Client: The target is a tetratricopeptide repeat protein from Hyphomicrobiales.

Target sequence: MMMDIVADVLLMLSSFALRTQFLEKATFYSRVGVALYPEDVRLREIYAYALLVDGKIAEAKDALESITSNSRNVAFLRMKILLQLSPPSGERQNAIKIYLRKEYV

Starting nanobody, numbered sequentially along the chain: QVQLVESGGGLVQPGGSLRLSCVASGFTFSFVPMNWFRQAPGKEREFVAGVGGIRGRAYYADSVKGRFTVSRDDAKNTVYLQMNSLKPEDTGVYYCKRPRYSGLPALWGQGTQVTVSS

Here is the predicted structure of the unmutated complex.
Amino acid sequence: MMMDIVADVLLMLSSFALRTQFLEKATFYSRVGVALYPEDVRLREIYAYALLVDGKIAEAKDALESITSNSRNVAFLRMKILLQLSPPSGERQNAIKIYLRKEYV
Amino acid sequence: QVQLVESGGGLVQPGGSLRLSCVASGFTFSFVPMNWFRQAPGKEREFVAGVGGIRGRAYYADSVKGRFTVSRDDAKNTVYLQMNSLKPEDTGVYYCKRPRYSGLPALWGQGTQVTVSS
Repeated sequence: MMMDIVADVLLMLSSFALRTQFLEKATFYSRVGVALYPEDVRLREIYAYALLVDGKIAEAKDALESITSNSRNVAFLRMKILLQLSPPSGERQNAIKIYLRKEYV
Repeated sequence: QVQLVESGGGLVQPGGSLRLSCVASGFTFSFVPMNWFRQAPGKEREFVAGVGGIRGRAYYADSVKGRFTVSRDDAKNTVYLQMNSLKPEDTGVYYCKRPRYSGLPALWGQGTQVTVSS
């Protein structure tokens, strides 16, 4: 019970650090969150996002590999990573189409 | 030298069970998350299951949830994947991976073949 509160606090700290552009703290809080609560998809998503904003594209891609849910957030992050990696237009267009569709969980 | 070595693969009938092991050497296993991936012939590698390093909490792909159980034994530097109710679509090479994490590069094992066939 008390440990669920800790996950929520780490998520809030990660989000706040991102909004205030303290990227090192955002990456740190989200990394701790994933280490303690790896089953919490919200923490894995914000960790991948923090890594992406911090320019750590390969690490962000690795962080997303374990997320199998069909969420709009994950589709967005995958689209952004492909755009940053500059792949051929076909793969990029497919990622954009996936993000823009309305069938998310 | 750091490495991961998988074992326990084999041929099994549908509905059967297998237990995979992944032994790590050359690094401290504690606090390091470990993941299992699989690759079917002609397909991309896909996530199967993982276990966190601090509290040992498990997370699963939807396709294996309820059938597979991942666990770790830090004293033996070993991660296990218990696979029950196996289906032909579970066929592939199973890899354990230490994901890229906090300055550590990603590390893959060599894989162990699992074949589910009549």

Consultant: All the structures and outcomes here are computed predictions about the binding interface, not measurements.

Client: The first trial mutates the binder's proline 33 to tyrosine in CDR1 and arginine 55 to leucine in CDR2. How does that alter recognition of the target?

Consultant: Pro33 has no steady contact, while Arg55 rests against target Leu36. Predicted recognition becomes far worse. No reliable bound arrangement emerges, so neither mutation can be singled out.

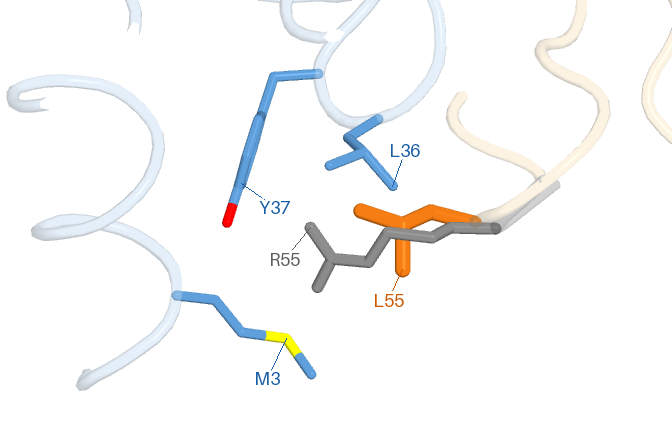
Arginine 55 to leucine, laid onto the parent pose, with the old side chain gray, the new one orange, and target Met3, Leu36 and Tyr37 blue. Only one of the repeated predictions is pictured each time, with dashes for its possible hydrogen bonds; some don't hold up in repeat predictions, and the text doesn't count them.

Client: With tyrosine 59 to arginine in CDR2 and arginine 100 to lysine in CDR3, is the binder better, worse or the same?

Consultant: Tyr59 touches target Pro38 and Ser66. Arg100 lies against target Ala58, Glu59 and Asp62, with a salt bridge and a backbone hydrogen bond to Asp62. The prediction is far worse, with no dependable pose to show why.

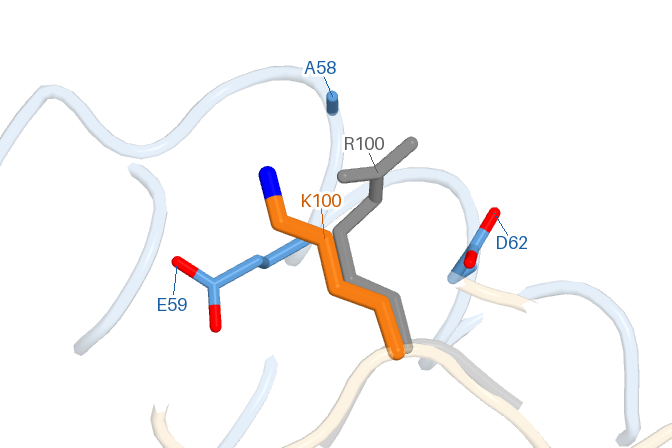
Arginine 100 to lysine, laid onto the parent pose beside target Ala58, Glu59 and Asp62.

Client: Would arginine 55 to tyrosine, alone at the contact with target Leu36, outcompete the parent sequence?

Consultant: No, it is predicted to lose by a wide margin. The binder cannot be placed with confidence. A rigid aromatic ring may fit poorly where the flexible arginine sits.

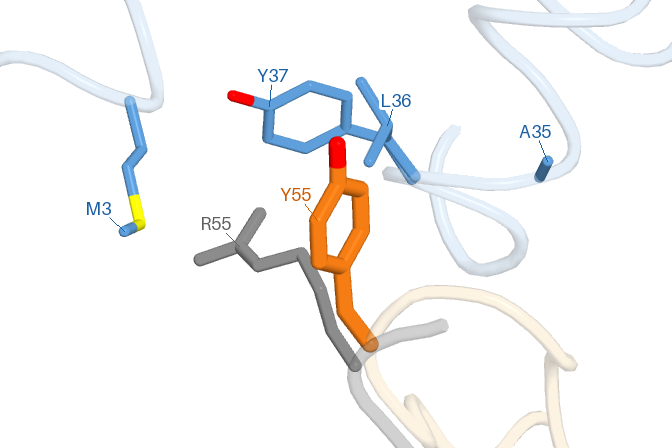
Arginine 55 to tyrosine, laid onto the parent pose near target Ala35, Leu36 and Tyr37.

Client: Assume glycine 52 to methionine and tyrosine 59 to leucine, both in CDR2. Is binding predicted to drop?

Consultant: Gly52 grazes target Pro38, and Tyr59 lies against target Pro38 and Ser66. Yes, a steep drop is predicted, with no trustworthy pose. Crowding at 52 or loss of the ring at 59 could be responsible.

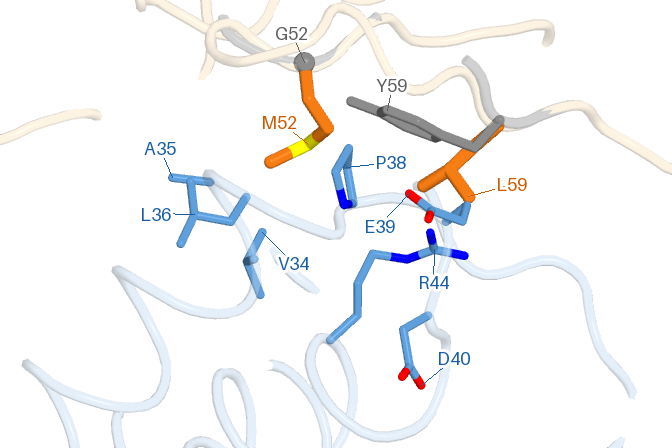
Tyrosine 59 to leucine and glycine 52 to methionine, laid onto the parent pose near target Ala35, Pro38 and Arg44.

Client: Evaluate arginine 100 to alanine with alanine 106 to serine, both in CDR3: better binder, worse or equivalent?

Consultant: Arg100 forms a salt bridge with target Asp62, which Ala106 only brushes. A better binder is predicted, and both mutations enter the parent sequence. Ala100 loses the salt bridge but still touches target Glu59 and Asp62 and keeps the backbone hydrogen bond. Ser106 stays marginal, while binder Gly103 gains a backbone hydrogen bond to Glu59. A smaller residue at 100 may let the loop settle against these acidic residues, though neither mutation is tested alone.

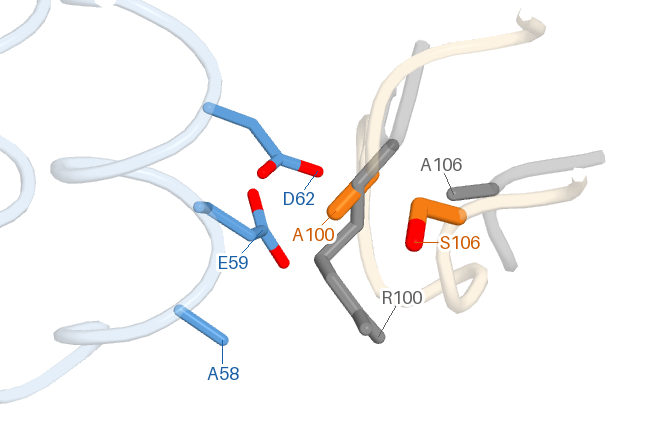
Arginine 100 to alanine and alanine 106 to serine, with target Ala58, Glu59 and Asp62.

Client: What would you expect arginine 57 to tryptophan in CDR2, with alanine 100 to lysine, to do to binding strength?

Consultant: Arg57 touches target Pro38 and pairs with the charge of Glu39; Ala100 meets target Glu59 and Asp62. I expect much weaker binding. No convincing complex is predicted, so blaming the missing positive charge at 57 or the longer chain at 100 is conjecture.

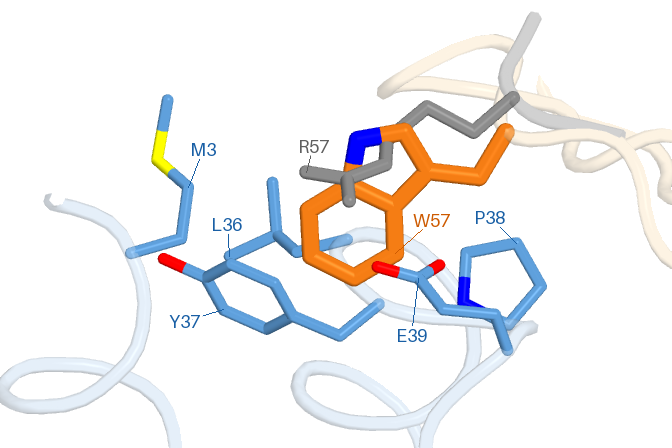
Arginine 57 to tryptophan, laid onto the parent pose near target Tyr37, Pro38 and Glu39.

Client: In CDR3, Tyr101 leans on target Arg31. How does tyrosine 101 to valine alter recognition?

Consultant: Predicted recognition is about the same, and the parent sequence keeps tyrosine. Val101 only skims target Arg31, Tyr47 and Glu59, which suggests that the ring's contact contributes little.

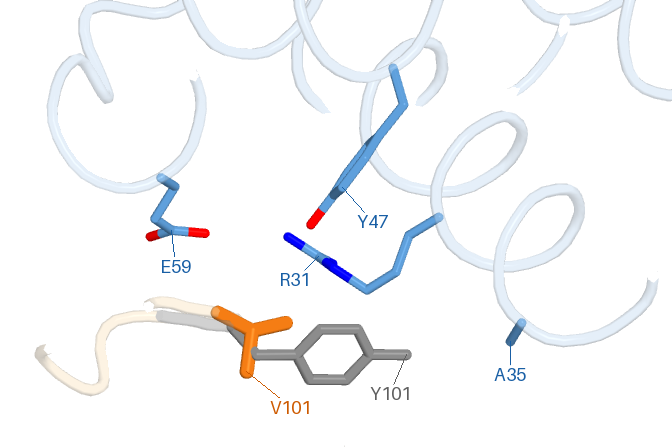
Tyrosine 101 to valine, with target Arg31, Tyr47 and Glu59.

Client: Is proline 33 to tyrosine, with glycine 53 to serine in CDR2, better than the parent sequence, worse or the same?

Consultant: Pro33 lacks a steady partner, and Gly53 just reaches target Ala35. The prediction is far better, and both mutations are carried forward. Tyr33 sits against target Val34 and Arg44 and hydrogen bonds to Arg44, while Ser53 still only brushes Ala35. Binder Arg55 and Arg57 gain contacts with target Tyr37, although Ala100 and Tyr101 lose some packing. Tyrosine plausibly fills unused space with its ring and adds a polar anchor with its hydroxyl, but serine may share the credit.

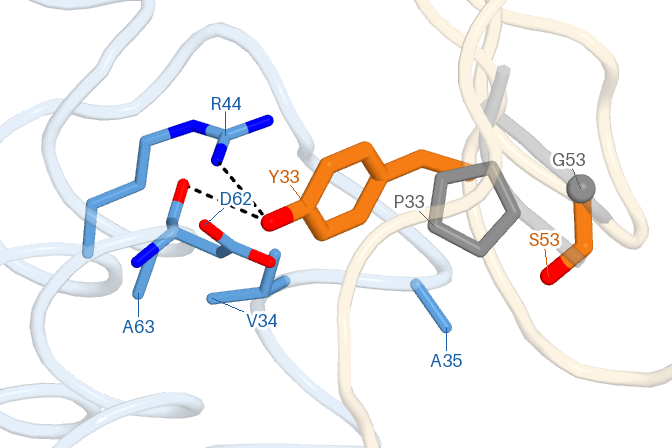
Proline 33 to tyrosine and glycine 53 to serine, with target Val34, Ala35 and Arg44.

Client: Would glycine 52 to methionine with tyrosine 59 to threonine outcompete this parent sequence?

Consultant: Gly52 grazes target Ala35 and Pro38. Tyr59 now spans target Pro38, Glu39 and Ser66 and hydrogen bonds to Arg44. No, the variant is predicted to lose heavily. Met52 presses on Ala35, and Thr59 reaches neither Ser66 nor Arg44. Binder Tyr33 also loses target Val34, and Arg55 its bond to target Tyr37. Threonine may be too short, and methionine may displace its neighbours.

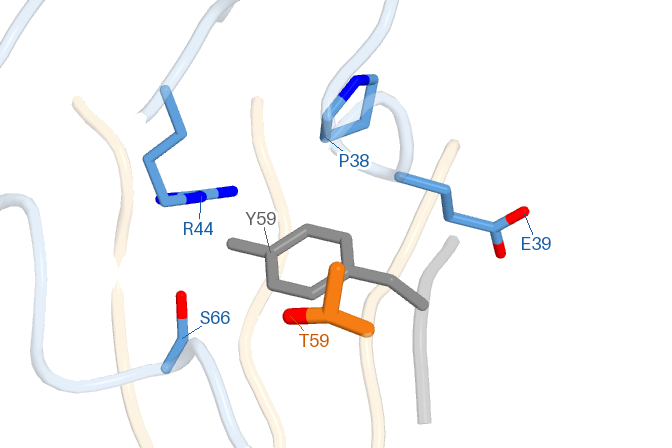
Tyrosine 59 to threonine, with target Pro38, Glu39, Arg44 and Ser66.

Client: Assume tyrosine 33 to valine, with glycine 103 to alanine in CDR3. Is binding predicted to drop?

Consultant: Tyr33 engages target Val34 and Arg44, and the Gly103 backbone bonds to target Glu59. Yes, it is predicted to drop. Val33 touches target Val34 and Ala35 but misses Arg44, and Ala103 hardly meets Glu59. Each mutation removes a hydrogen bond, so either could explain the decline.

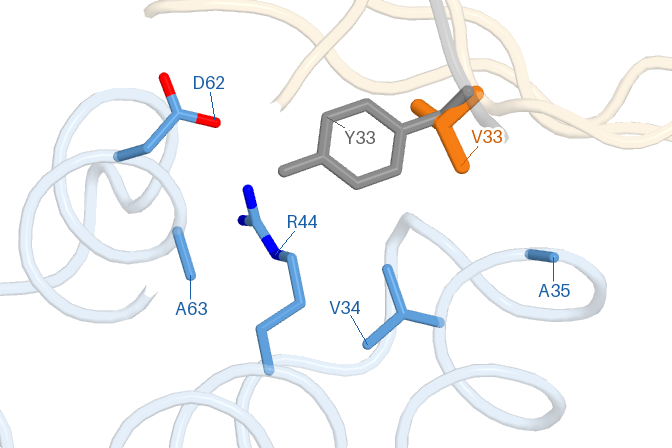
Tyrosine 33 to valine, with target Val34, Ala35 and Arg44.

Client: Evaluate alanine 100 to glycine with tyrosine 101 to asparagine: better, worse or equivalent?

Consultant: Ala100 rests on target Glu59 and bonds through its backbone to Asp62; Tyr101 now only skims Glu59. A worse binder is predicted. Gly100 keeps the bond but loses the packing, and Asn101 makes only glancing contacts. Since valine is tolerated at 101, I suspect the missing methyl group or a floppier loop, though asparagine cannot be ruled out.

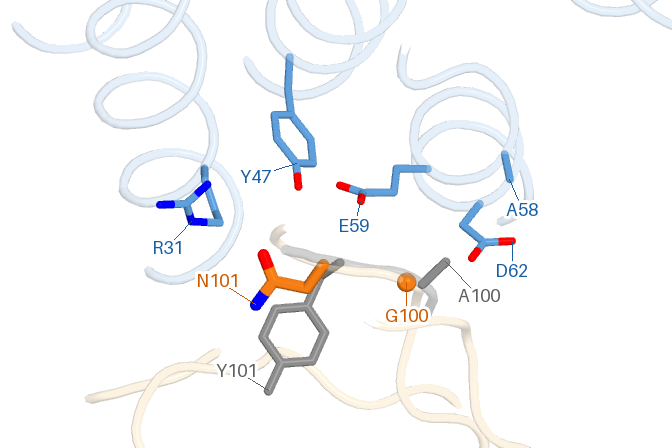
Alanine 100 to glycine and tyrosine 101 to asparagine, with target Arg31, Tyr47, Glu59 and Asp62.

Client: At that same contact with target Glu59 and Asp62, what should alanine 100 to histidine do to binding strength?

Consultant: It is expected to weaken it. His100 adds packing against target Ala58 and Asp62 and another hydrogen bond to Asp62, so the contacts do not explain the loss. The ring may carry a cost in how the loop fits.

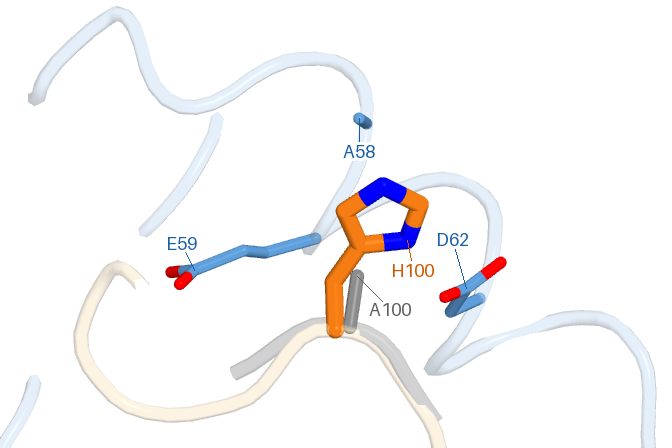
Alanine 100 to histidine, with target Ala58, Glu59 and Asp62.

Client: How do serine 53 to tryptophan and tyrosine 101 to phenylalanine alter recognition?

Consultant: Ser53 lightly touches target Ala35, as Tyr101 does target Glu59. Predicted recognition worsens. Trp53 settles on Ala35 and Phe101 on target Arg31, but binder Tyr33 loses its packing with target Arg44, and Arg55 lets go of target Leu36 and Tyr37. The bulky tryptophan may gain its contact at its neighbours' expense.

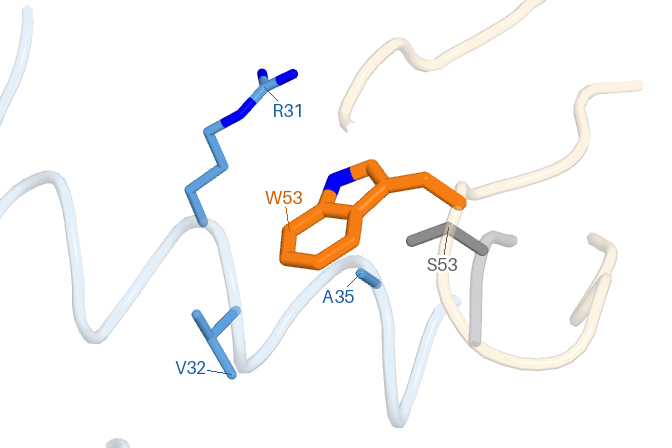
Serine 53 to tryptophan, with target Arg31, Val32 and Ala35.

Client: Would arginine 55 to tyrosine with serine 106 to asparagine outcompete the parent sequence?

Consultant: Arg55 has three target partners here: a salt bridge to Asp4, packing with Leu36 and a hydrogen bond to Tyr37. Ser106 grazes target Asp62. No, the variant is predicted to fall far behind, without a reliable pose. Tyrosine at 55 is the likelier cause, given its earlier result alone.

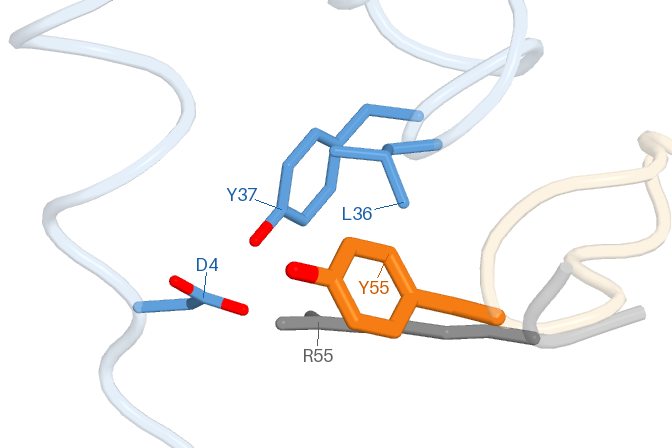
Arginine 55 to tyrosine, laid onto the parent pose near target Asp4, Leu36 and Tyr37.

Client: Assume glycine 52 to arginine and arginine 57 to tyrosine. Is binding predicted to drop?

Consultant: Gly52 brushes target Ala35 and Pro38, while Arg57 lies along target Tyr37 and Pro38 and forms a salt bridge with Glu39. Yes, predicted binding drops sharply, and the binder's placement is uncertain. Bulk at 52 and lost charge at 57 are both plausible causes.

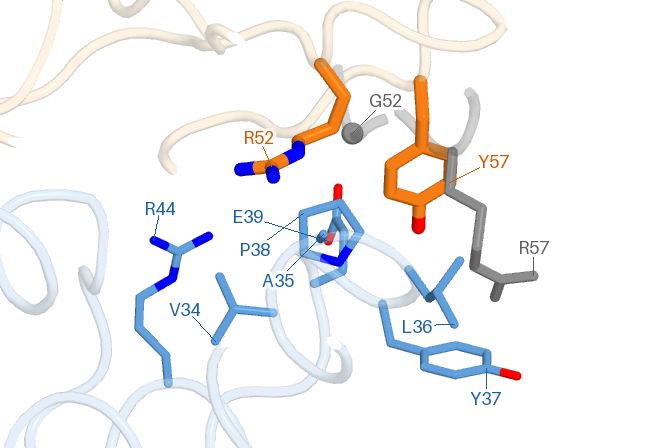
Arginine 57 to tyrosine and glycine 52 to arginine, with target Ala35, Tyr37, Pro38 and Glu39.

Client: Evaluate glycine 52 to isoleucine alone, at that light contact with target Ala35 and Pro38.

Consultant: A far worse binder is predicted. Ile52 meets Ala35, but binder Tyr33 and Ile54 lose packing with target Arg44 and Leu36 respectively, and Arg55 loses its bond to target Tyr37. Glycine probably permits a close approach that large side chains obstruct, consistent with the methionine and arginine variants.

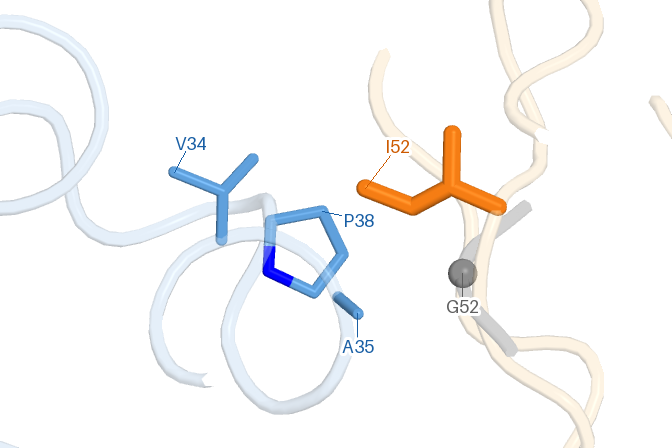
Glycine 52 to isoleucine, with target Val34, Ala35 and Pro38.

Client: What would you expect from arginine 57 to lysine, with serine 102 to phenylalanine in CDR3?

Consultant: Arg57 contacts target Tyr37, Pro38 and Glu39, and the Ser102 backbone bonds to target Glu59. I expect much weaker binding. Lys57 touches Pro38 and Glu39 but loses the salt bridge and Tyr37. Phe102 keeps the backbone bond and reaches target Arg31, while binder Arg55 shifts from Tyr37 to pair with Glu39. Charge alone may not replace arginine's broad, flat tip, although phenylalanine could also contribute.

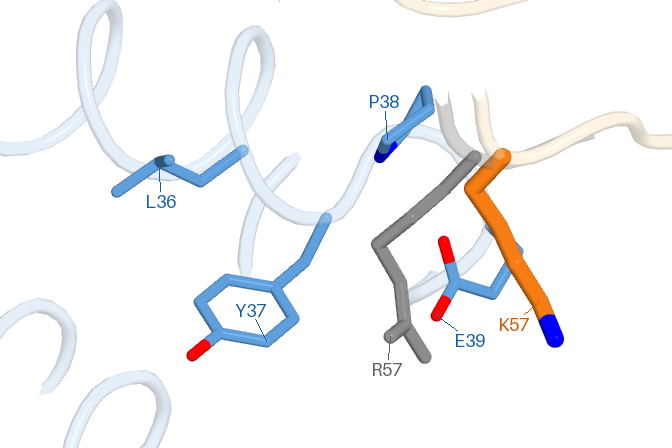
Arginine 57 to lysine, with target Leu36, Tyr37, Pro38 and Glu39.

Client: How do arginine 57 to isoleucine and tyrosine 59 to arginine alter recognition?

Consultant: Both parent residues lie on target Pro38, with Arg57 paired to target Glu39 and Tyr59 bonded to target Arg44. Predicted recognition is far worse. Ile57 retains only Pro38. Arg59 touches Pro38 and Glu39 and bonds to the backbone of target Ser66, but brings its positive charge close to Arg44. Repulsion and the lost salt bridge probably outweigh the new contacts.

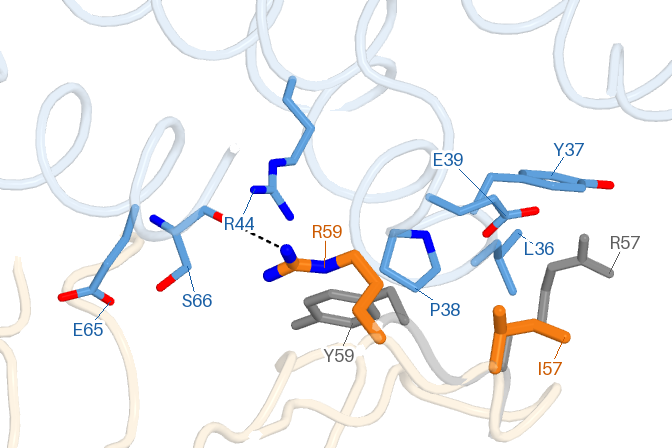
Tyrosine 59 to arginine and arginine 57 to isoleucine, with target Pro38, Glu39, Arg44 and Ser66.

Client: Is arginine 55 to leucine alone better than the parent sequence, worse or the same?

Consultant: Arg55 touches target Leu36 and has polar links to Asp4 and Tyr37. The prediction is better, and the mutation is kept. Leu55 gives up those links but nestles against both Leu36 and Tyr37, and binder Arg57 gains packing with target Glu39. A compact hydrophobic side chain seems to suit this patch. Leu55 and Tyr33 fare badly together in the first trial, so their value apparently depends on one or more of Ser53, Ala100 and Ser106.

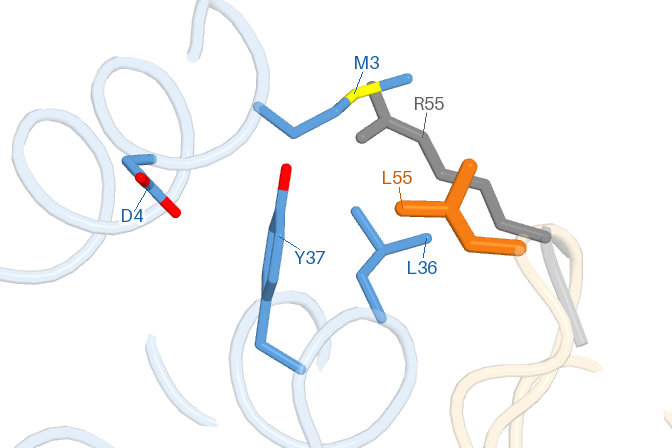
Arginine 55 to leucine, with target Met3, Asp4, Leu36 and Tyr37.

Client: Which design is best overall?

Consultant: The one carrying Tyr33, Ser53, Leu55, Ala100 and Ser106. Its interface is confidently modelled, and it is predicted to bind far better than the starting nanobody.

Final sequence: QVQLVESGGGLVQPGGSLRLSCVASGFTFSFVYMNWFRQAPGKEREFVAGVGSILGRAYYADSVKGRFTVSRDDAKNTVYLQMNSLKPEDTGVYYCKRPAYSGLPSLWGQGTQVTVSS

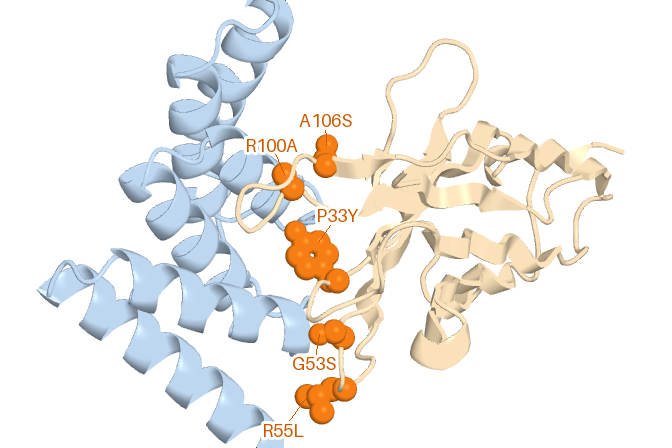
The final complex, with the target pale blue, the binder pale orange and the side chains that differ from the start as orange spheres.

Client: What does this target want from a binder?

Consultant: The predictions favor a close fit along target residues Val34 to Glu39. On the binder, that means glycine at 52, a small serine at 53 bonding backbone to backbone with target Ala35, and aliphatic Ile54 and Leu55 against target Leu36. Arginine at 57 supplies the salt bridge to target Glu39, and tyrosines at 33 and 59 combine ring packing with hydrogen bonds to target Arg44.

At the target's acidic Glu59, Asp62 and Glu65, they favor alanine at binder position 100 and backbone hydrogen bonds from Ala100, Ser102 and Gly103. Binder Lys97 pairs with Asp62 and Glu65, and framework Phe37 and Phe47 touch target Glu65 and Ser66, though these three, like Ile54, are never varied. Position 101 tolerates valine.

The predictions argue against bulk at 52 or 53, tyrosine at 55, histidine at 100, replacing Arg57 or Tyr59, and positive charge beside target Arg44, with the caution that several of these lessons rest on paired mutations.